How does an antibody grip a surface where acidic side chains, which prefer water, sit right beside oily and aromatic ones, which prefer to be covered? That is the problem posed by this largely helical site on a fungal cytochrome b5 heme-binding domain-containing protein. The binder is an antibody Fv. Nothing here is measured in a lab: every structure and every outcome is computed.

The target: MSSNTQVYSTKEVETHTTEQSAWVIIEGNVYDVTDFLEDHPGGKEILLSNCGKDSTELFQEYHTKKILAKTAEPMKIGVIAADSKI

The starting Fv: VH: QVQLVQSGAEVKKPGASVKVSCKASGYNSTNYSINWVRQATGQGLEWMGWIYMGKDFTGYAQKFQGRVTMTRNTSISTAYMELSSLRSEDTAVYYCARLAVLFFSPILDYWGQGTTVTVSS VL: QSVLTQPPSVSAAPGQKVTISCSGSSSKIGKYGVSWYQQLPGTAPKLLIYDNDERPSGIPDRFSGSKSGTSATLGITGLQTGDEADYYCGTVEMASRGLIVFGGGTKLTVL

Backbone model:
């Protein structure tokens, strides 16, 4: 089975910070969390404040790669491009 | 290390208000919400609401809507919960707790020591 | 009443195993994760399990969690007298702006 992996720039991810379209970068992966906003524990505003950017450090406080592969995978839409640093 | 330290016990009369503080240390509080949970003697946990410390957004349980106000002072990393029009059934221990960010279940990972509020005539 | 259902009490002898159930509607348990909290007498609750089956650092592996459908289960093996506490499940109610719902609590007695 082949997979199609979309590659995004940080510039593009930065535009996805609204209730209509919300994306977050975790461990180099891009997740579309738009449909999760209303259900996020502690309210949508804290999740939105972490969208459009790399939130890996906050995520890694309690997560293993198992959680990313199991729970977050349905929201994954691609990966961040390597030259998006800086 | 993460620590939440709450203000001391309060004795109030019916109809008064109480304001409980919760000072956070050991982490950047503006990245997290603080949740308030109360527990009457011999009873279970009752969620009251949250405040996002970064942007002053709040969400309250319907039962407390109109009587509770949650606020913050980010310069001292402190959250506040004020409950007005107190009744005897508001007698409880009030806890603050930090909610972990970017998780798919309620992860109240650090709790304050609790503040006893007694409402009596 | 957005209370998850737990048995009010369970008991077992030291060294034995218990399970504590937590059930609710599909809008409460079916989509998102369940957390478990231990409350020792006279203390604040402490996070025990998150995301159904994950243990925070410092929680021994004799505590375990699982979820199937609209039911979650906390398991405790090798019971110790220090495990005598109240145990609460918690989850987020779907479409609620982050409303947290707790179970009614289960008192564990170690005899």
């Amino acid at each position: 089975m082949s997979s199609n992996t979309q590659v995004y720039s940080t510039k593009e991810v930065e535009t996805h910070t609204t209730e209509q379209s919300a994306w977050v970068i975790i461990e180099g992966n891009v997740y579309d969390v738009t449909d999760f906003l209303e259900d996020h524990p502690g309210g949508k505003e804290i999740l939105l404040s972490n969208c459009g950017k790399d939130s890996t450090e906050l995520f890694q406080e309690y997560h293993t790669k198992k959680i990313l592969a199991k729970t977050a995978e349905p929201m994954k839409i691609g990966v961040i491009a390597a030259d998006s640093k800086i | 290390q993460v620590q939440l330290v709450q203000s001391g016990a309060e004795v109030k009369k019916p109809g008064a208000s109480v304001k409980v503080s919760c000072k956070a240390s050991g982490y950047n509080s503006t990245n997290y919400s603080i949740n308030w949970v109360r527990q009457a003697t011999g009873q279970g946990l009752e969620w009251m609401g949250w405040i996002y410390m970064g942007k002053d957004f709040t969400g309250y349980a319907q039962k407390f809507q109109g009587r509770v106000t949650m606020t913050r002072n980010t310069s001292i990393s402190t959250a506040y919960m004020e409950l007005s029009s107190l009744r005897s059934e508001d007698t409880a221990v009030y806890y603050c707790a930090r909610l972990a960010v970017l998780f798919f279940s309620p992860i109240l990972d650090y709790w304050g020591q609790g503040t006893t509020v007694t409402v009596s005539s | 009443q957005s209370v998850l259902t737990q048995p009010p009490s369970v008991s077992a002898a030291p060294g034995q195993k218990v399970t504590i159930s937590c059930s609710g509607s599909s809008s409460k348990i079916g989509k998102y994760g369940v957390s478990w909290y231990q409350q020792l007498p006279g203390t604040a609750p402490k996070l025990l399990i998150y995301d159904n089956d994950e243990r925070p650092s410092g929680i021994p592996d004799r505590f375990s969690g699982s979820k199937s459908g609209t039911s979650a289960t906390l398991g405790i093996t090798g019971l110790q007298t220090g495990d005598e506490a109240d145990y609460y499940c918690g989850t987020v109610e779907m479409a609620s702006r982050g409303l947290i719902v707790f179970g009614g609590g289960t008192k564990l007695t170690v005899l």

Binder residues always carry HC or LC, for heavy or light chain, and residues without a prefix belong to the target. Numbering is sequential along each chain, not by an antibody scheme. Each mutant is built on, and compared with, the incumbent, the best design so far.

What does HC Phe104 to Tyr do in CDR-H3?

Result: Computed binding goes up, and the mutant becomes the incumbent. The phenylalanine lies against Phe36, Thr71, Ala72 and Met75. The tyrosine keeps Phe36 and Thr71 but trades the others for Asp39, and a ring with a polar tip plausibly suits this border between oily and acidic surface. The pose also shifts, rearranging the CDR-H2 contacts, so the gain may not be purely local.

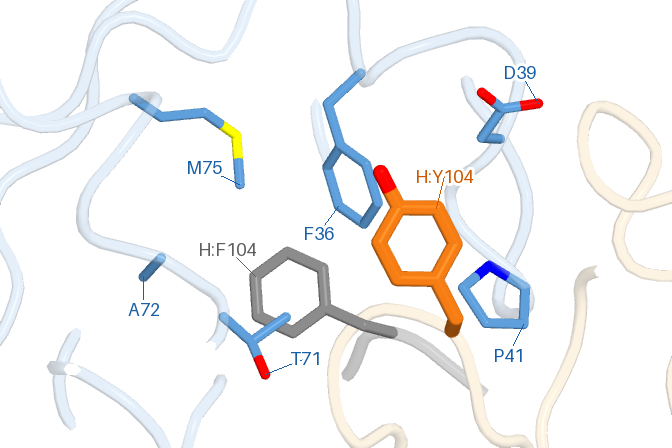
HC Phe104 to Tyr, with the old side chain gray, the new one orange, and target residues including Phe36, Asp39 and Thr71 blue. Throughout, dashed lines are the polar contacts of just the one model drawn; the text goes by what most predictions agree on, which may be fewer bonds.

How does HC Tyr104 to Arg fare at the same position?

Result: The edit is predicted to be deleterious. Arginine might seem a natural partner for Asp39, but in a shifted pose it touches only Phe36, losing both Asp39 and Thr71. A flexible, charged chain seems a poor substitute for the ring.

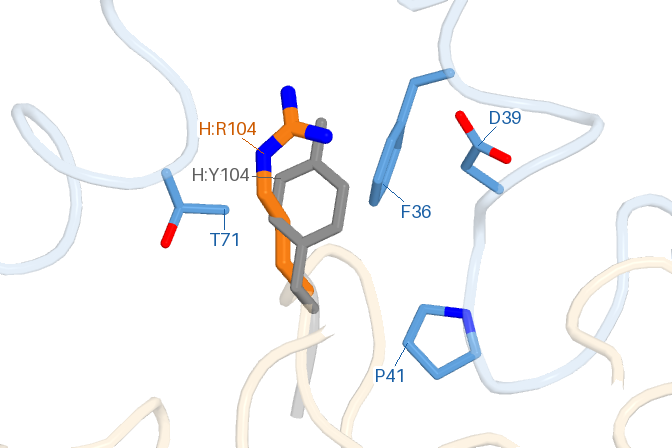
HC Tyr104 to Arg, beside Phe36, Asp39, Pro41 and Thr71.

What about LC Ile100 to Trp in CDR-L3?

Result: Computed binding rises, and the edit is kept. Neither side chain has a lasting contact with the target, so any effect is presumably indirect. As the pose shifts, HC Tyr32 meets Leu58, HC Leu102 meets Phe59 and HC Phe103 meets Ile26, while some CDR-H2 contacts lapse. The larger side chain may change how the loops sit.

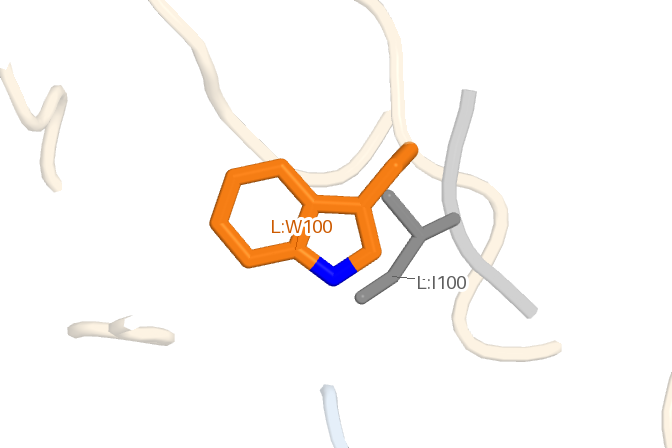
LC Ile100 to Trp, with no target residue near enough to draw.

What happens with HC Arg98 to Leu and HC Tyr110 to Phe together, at the ends of CDR-H3?

Result: Computed binding drops sharply. In the incumbent both residues engage Glu61, the arginine through a salt bridge and the tyrosine through a hydrogen bond. Neither replacement holds on to the target, and the pose moves. Depriving the carboxylate of its polar partners is the likely cost, though the blame cannot be divided between the edits.

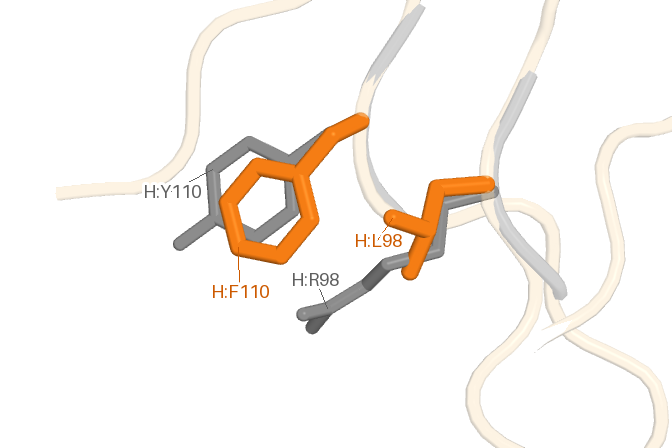
HC Arg98 to Leu and HC Tyr110 to Phe, with the old binder laid onto the new pose and no target residue near enough to draw.

How does HC Ile107 to Phe play out in CDR-H3?

Result: It is predicted to be beneficial and is carried forward. Both side chains rest against Tyr62, but phenylalanine offers ring-to-ring contact, which may fit better. Elsewhere, HC Arg98 gains a hydrogen bond to Tyr62 and HC Phe103 reaches Ile67.

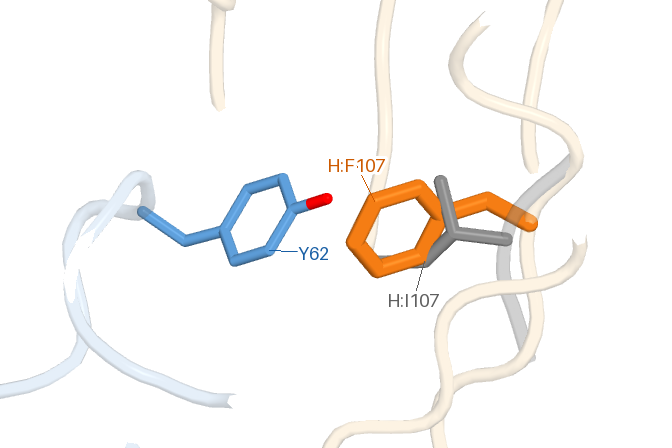
HC Ile107 to Phe, next to Tyr62.

What comes of pairing HC Tyr52 to Phe with HC Phe57 to Leu in CDR-H2?

Result: Computed binding goes up, and both edits join the incumbent. The partners are unchanged: Ile46 and Ser49 for HC Phe52, and Glu45 for HC Leu57. The hydroxyl and the larger ring appear dispensable, but the contacts do not explain the gain, and neither edit can be credited alone.

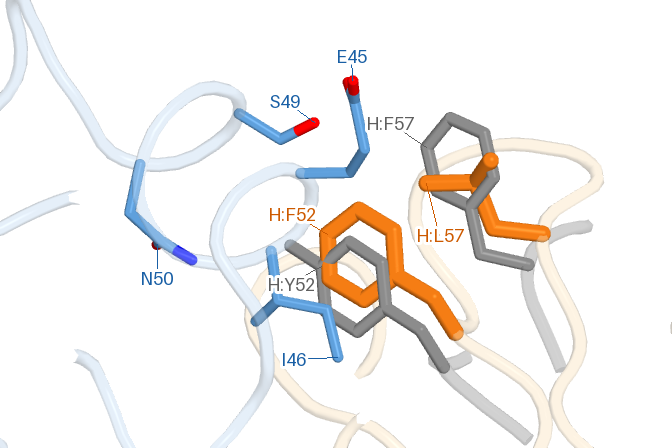
HC Tyr52 to Phe and HC Phe57 to Leu, with Glu45, Ile46, Ser49 and Asn50.

What does LC Asp51 to Tyr do in CDR-L2?

Result: The edit is predicted to be strongly deleterious. Either residue touches Ile67, so the large ring finds no new partner. Next door, LC Tyr50 loses its hydrogen bond to the His63 backbone, and HC Tyr104 parts from Asp39. The added bulk may unsettle the interface more than a new backbone bond between LC Ser96 and Lys44 can offset.

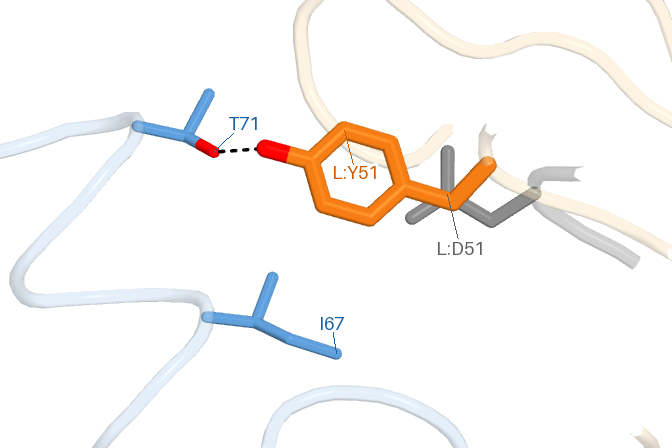
LC Asp51 to Tyr, near Ile67 and Thr71.

And LC Gly98 to Ile in CDR-L3?

Result: This one is predicted to be neutral, so the incumbent stays. Glycine only grazes Pro41, Gly42 and Gly43, and isoleucine merely brushes the two glycines. Changes elsewhere may cancel out: LC Arg97 gains a salt bridge to Asp39, while HC Tyr104 loses touch with Asp39 and HC Phe103 with Thr71.

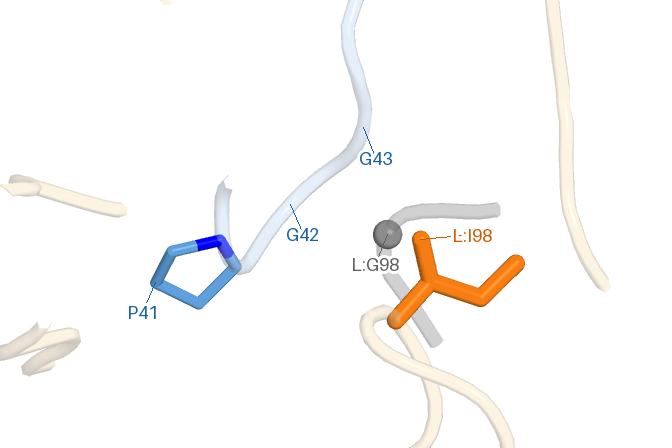
LC Gly98 to Ile, alongside Pro41, Gly42 and Gly43.

How does CDR-H3 respond to HC Val101 to Pro?

Result: Computed binding falls steeply. Valine sits against His40 and Pro41, whereas proline leaves that target loop for Leu58. HC Phe103 and HC Tyr104 also lose contacts. Proline restricts the backbone and removes its amide hydrogen, so it may distort this stretch of CDR-H3.

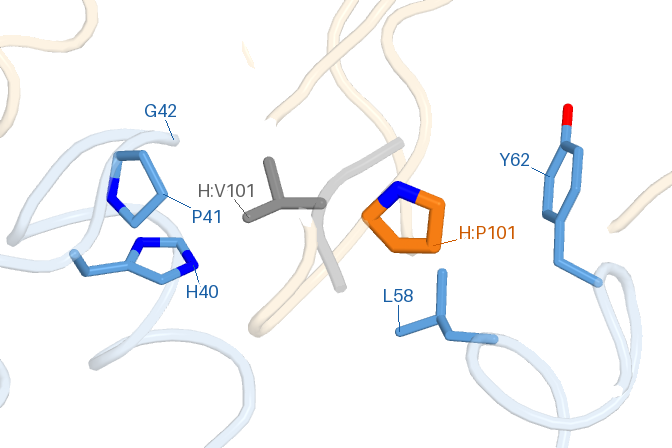
HC Val101 to Pro, with residues including His40, Pro41 and Leu58.

What is the effect of LC Tyr50 to Ser, in the framework?

Result: Computed binding goes down. The tyrosine leans on Tyr62 and hydrogen-bonds to the His63 backbone, and serine does neither. It still has a hydroxyl, but probably lacks the reach to use it. Framework residues can be part of an interface too.

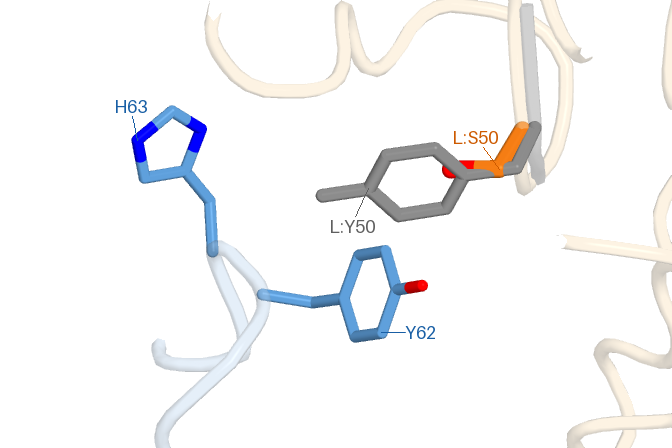
LC Tyr50 to Ser, beside Tyr62 and His63.

What does HC Tyr104 to Phe do in the present incumbent?

Result: The reversal is predicted to be strongly deleterious. The ring still meets Phe36 and Thr71, but its contact with Asp39 disappears, and LC Tyr32 also stops resting against that residue. Only the hydroxyl has been removed, which suggests that it helps organize this acidic edge.

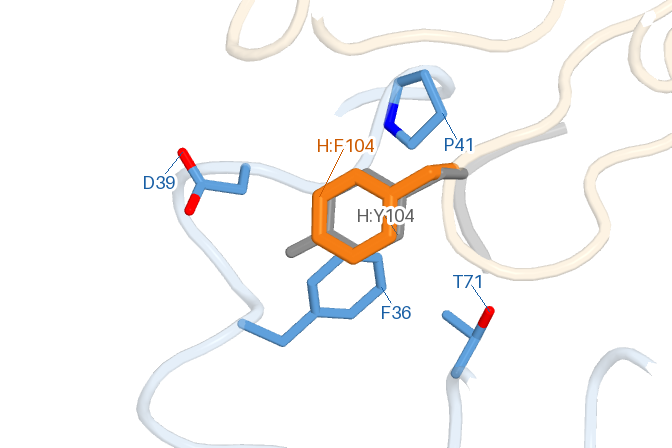
HC Tyr104 to Phe, among Phe36, Asp39, Pro41 and Thr71.

How about HC Leu102 to Phe in CDR-H3?

Result: Computed binding goes down a long way. Leucine nestles among Leu58, Phe59, Tyr62 and Ile67. Phenylalanine exchanges Leu58 for Thr64, while HC Phe103, HC Tyr104 and LC Tyr32 all give up some contact. Both residues are hydrophobic, so shape is the likely issue: the wider, flat ring may displace its neighbours.

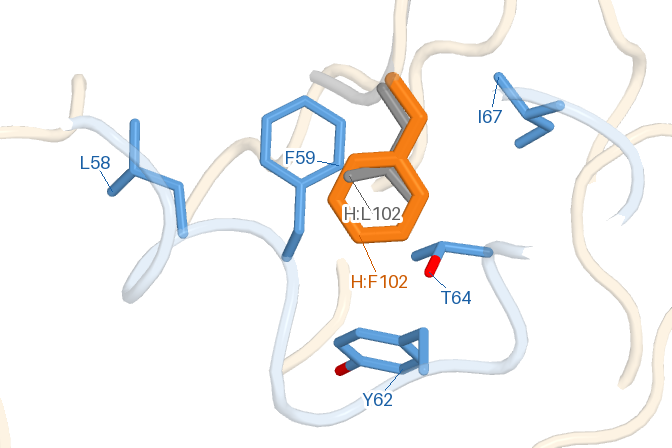
HC Leu102 to Phe, with Leu58, Phe59, Tyr62, Thr64 and Ile67.

What follows from HC Pro106 to Ala in the same loop?

Result: The predicted loss in binding is large. Alanine touches Pro41 as proline does, but other contacts rearrange. HC Leu102 leaves Phe59 for His63, and HC Phe103 leaves Ile26 and Ile67 for His63 and Leu68. Proline's rigidity may be what keeps those side chains aimed at the hydrophobic patch.

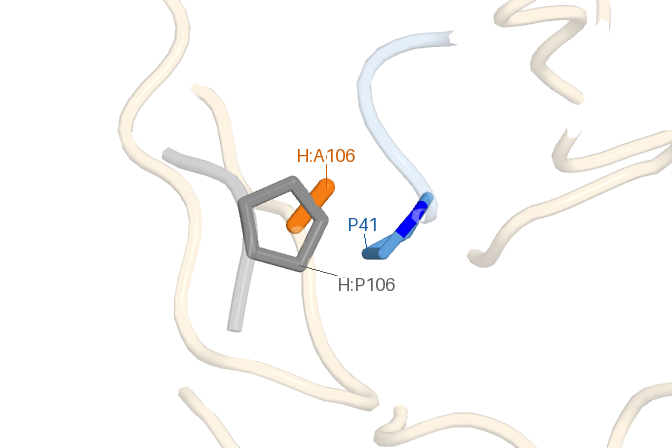
HC Pro106 to Ala, next to Pro41.

What happens when HC Val101 to His in CDR-H3 comes with LC Ser96 to Tyr in CDR-L3?

Result: Together they are predicted to be highly deleterious. Histidine keeps valine's contact with His40 and adds a hydrogen bond, but loses Pro41. The light-chain position only skims the target before and after. HC Phe103 and HC Tyr104 shed contacts, echoing HC Val101 to Pro, although either edit could be responsible here.

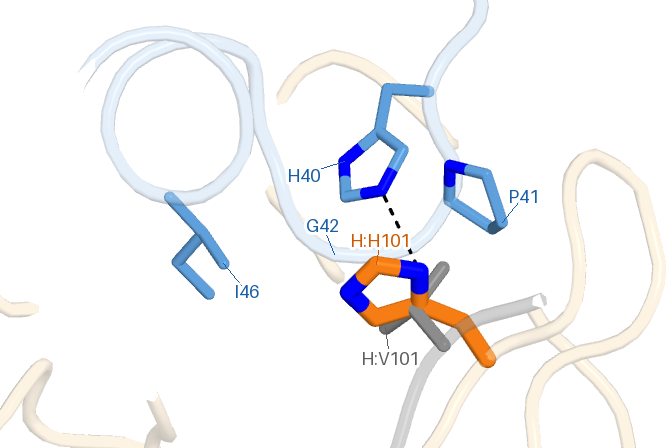
HC Val101 to His, with His40, Pro41, Gly42 and Ile46.

How do HC Asn31 to Asp in CDR-H1 and HC Pro106 to Gly in CDR-H3 fare together?

Result: Computed binding plunges. The asparagine's backbone hydrogen bond to Asn50 gives way to a contact between the aspartate and Leu58, and glycine hardly reaches Pro41. As with HC Pro106 to Ala, HC Leu102 loses Phe59 and HC Phe103 loses Ile26. That fits a structural role for proline, but this mutant does not separate the edits.

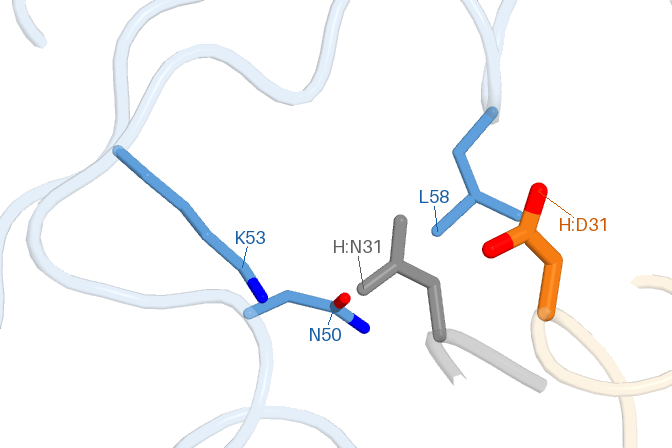
HC Asn31 to Asp, near Asn50, Lys53 and Leu58.

What does HC Tyr104 to Leu do in CDR-H3?

Result: It is predicted to be deleterious. Leucine keeps Phe36 and Thr71 but misses Asp39, and LC Tyr32 again loses its packing there. Arginine and phenylalanine miss Asp39 too, consistent with a need for tyrosine's shape and polar tip. The contacts do not explain why leucine costs less than phenylalanine.

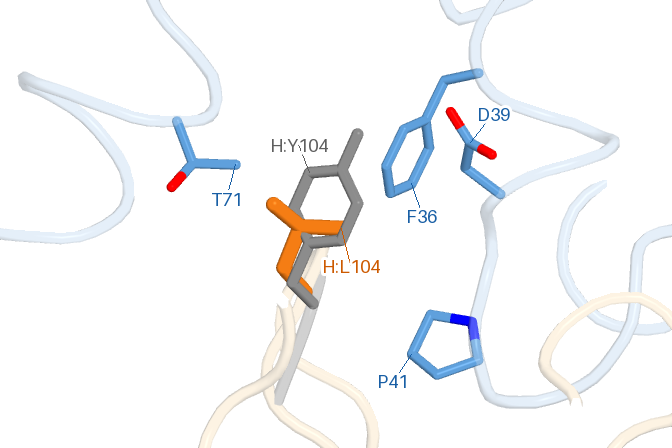
HC Tyr104 to Leu, beside Phe36, Asp39, Pro41 and Thr71.

What about LC Tyr32 to His in CDR-L1?

Result: Computed binding declines. Histidine preserves the hydrogen bond to the Asp39 backbone and the contact with Pro41, but no longer lies against Asp39. The smaller, more polar ring probably covers this loop less well.

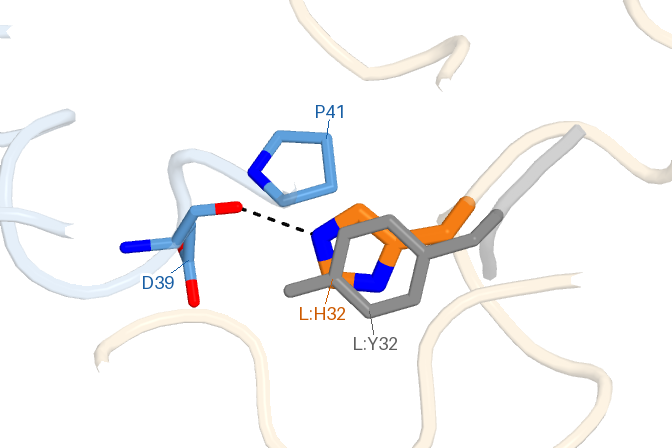
LC Tyr32 to His, with Asp39 and Pro41.

How does HC Asn31 to Gln fare in CDR-H1?

Result: Computed binding is about unchanged, and the edit is not kept. The hydrogen bond to Asn50 survives, presumably because it comes from the binder's backbone. LC Tyr32 loses its packing against Asp39 here as well, so that loss alone is unlikely to explain the earlier declines.

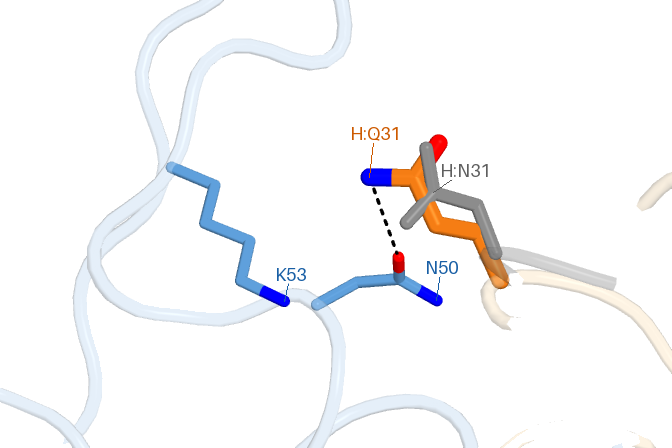
HC Asn31 to Gln, near Asn50 and Lys53.

The best design overall combines HC Tyr52 to Phe, HC Phe57 to Leu, HC Phe104 to Tyr, HC Ile107 to Phe and LC Ile100 to Trp. It is predicted to bind far better than the start, with a confidently modelled interface.

Its sequence: VH: QVQLVQSGAEVKKPGASVKVSCKASGYNSTNYSINWVRQATGQGLEWMGWIFMGKDLTGYAQKFQGRVTMTRNTSISTAYMELSSLRSEDTAVYYCARLAVLFYSPFLDYWGQGTTVTVSS VL: QSVLTQPPSVSAAPGQKVTISCSGSSSKIGKYGVSWYQQLPGTAPKLLIYDNDERPSGIPDRFSGSKSGTSATLGITGLQTGDEADYYCGTVEMASRGLWVFGGGTKLTVL

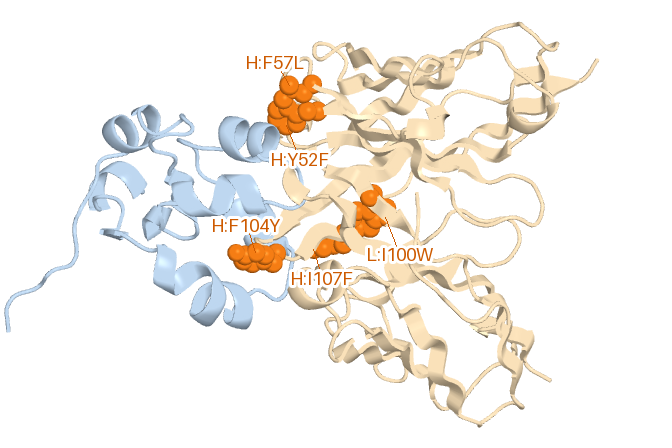
The whole final complex, with the target pale blue, the binder pale orange and the side chains that differ from the start as orange spheres.

So what does this target want? The predictions favor a well-shaped hydrophobic CDR-H3. HC Leu102 fits among Leu58, Phe59, Tyr62 and Ile67, while HC Phe103, never itself edited, covers a broad patch that includes Ile26, Phe36 and Met75. HC Val101 and HC Pro106 meet Pro41 and appear to hold the loop in place. At HC position 104, where Phe36 borders Asp39, tyrosine is favored over phenylalanine, leucine and arginine.

Around that core, the predictions favor aromatic rings and well-placed polar groups: HC Phe107 and LC Tyr50 at Tyr62, LC Tyr32 at Asp39 and Pro41, and HC Arg98 with HC Tyr110, tested only together, near Glu61. They also favor the pair HC Phe52 and HC Leu57 along the helix bearing Glu45 and Ile46, and a bulky LC Trp100 outside the direct contacts. Salt bridges from HC Lys55 to Glu45, LC Lys31 to Asp39, and LC Asp53 and LC Glu54 to Lys66 complete the modelled rim, though their value is untested.

HC Asn31 and LC Gly98 each tolerate a substitution without gaining from it. The changes to avoid, on these predictions, are extra bulk at HC Leu102 or LC Asp51, smaller residues in place of the interface tyrosines, loss of the polar partners for Glu61, and edits at HC Val101 or HC Pro106 that risk reshaping CDR-H3.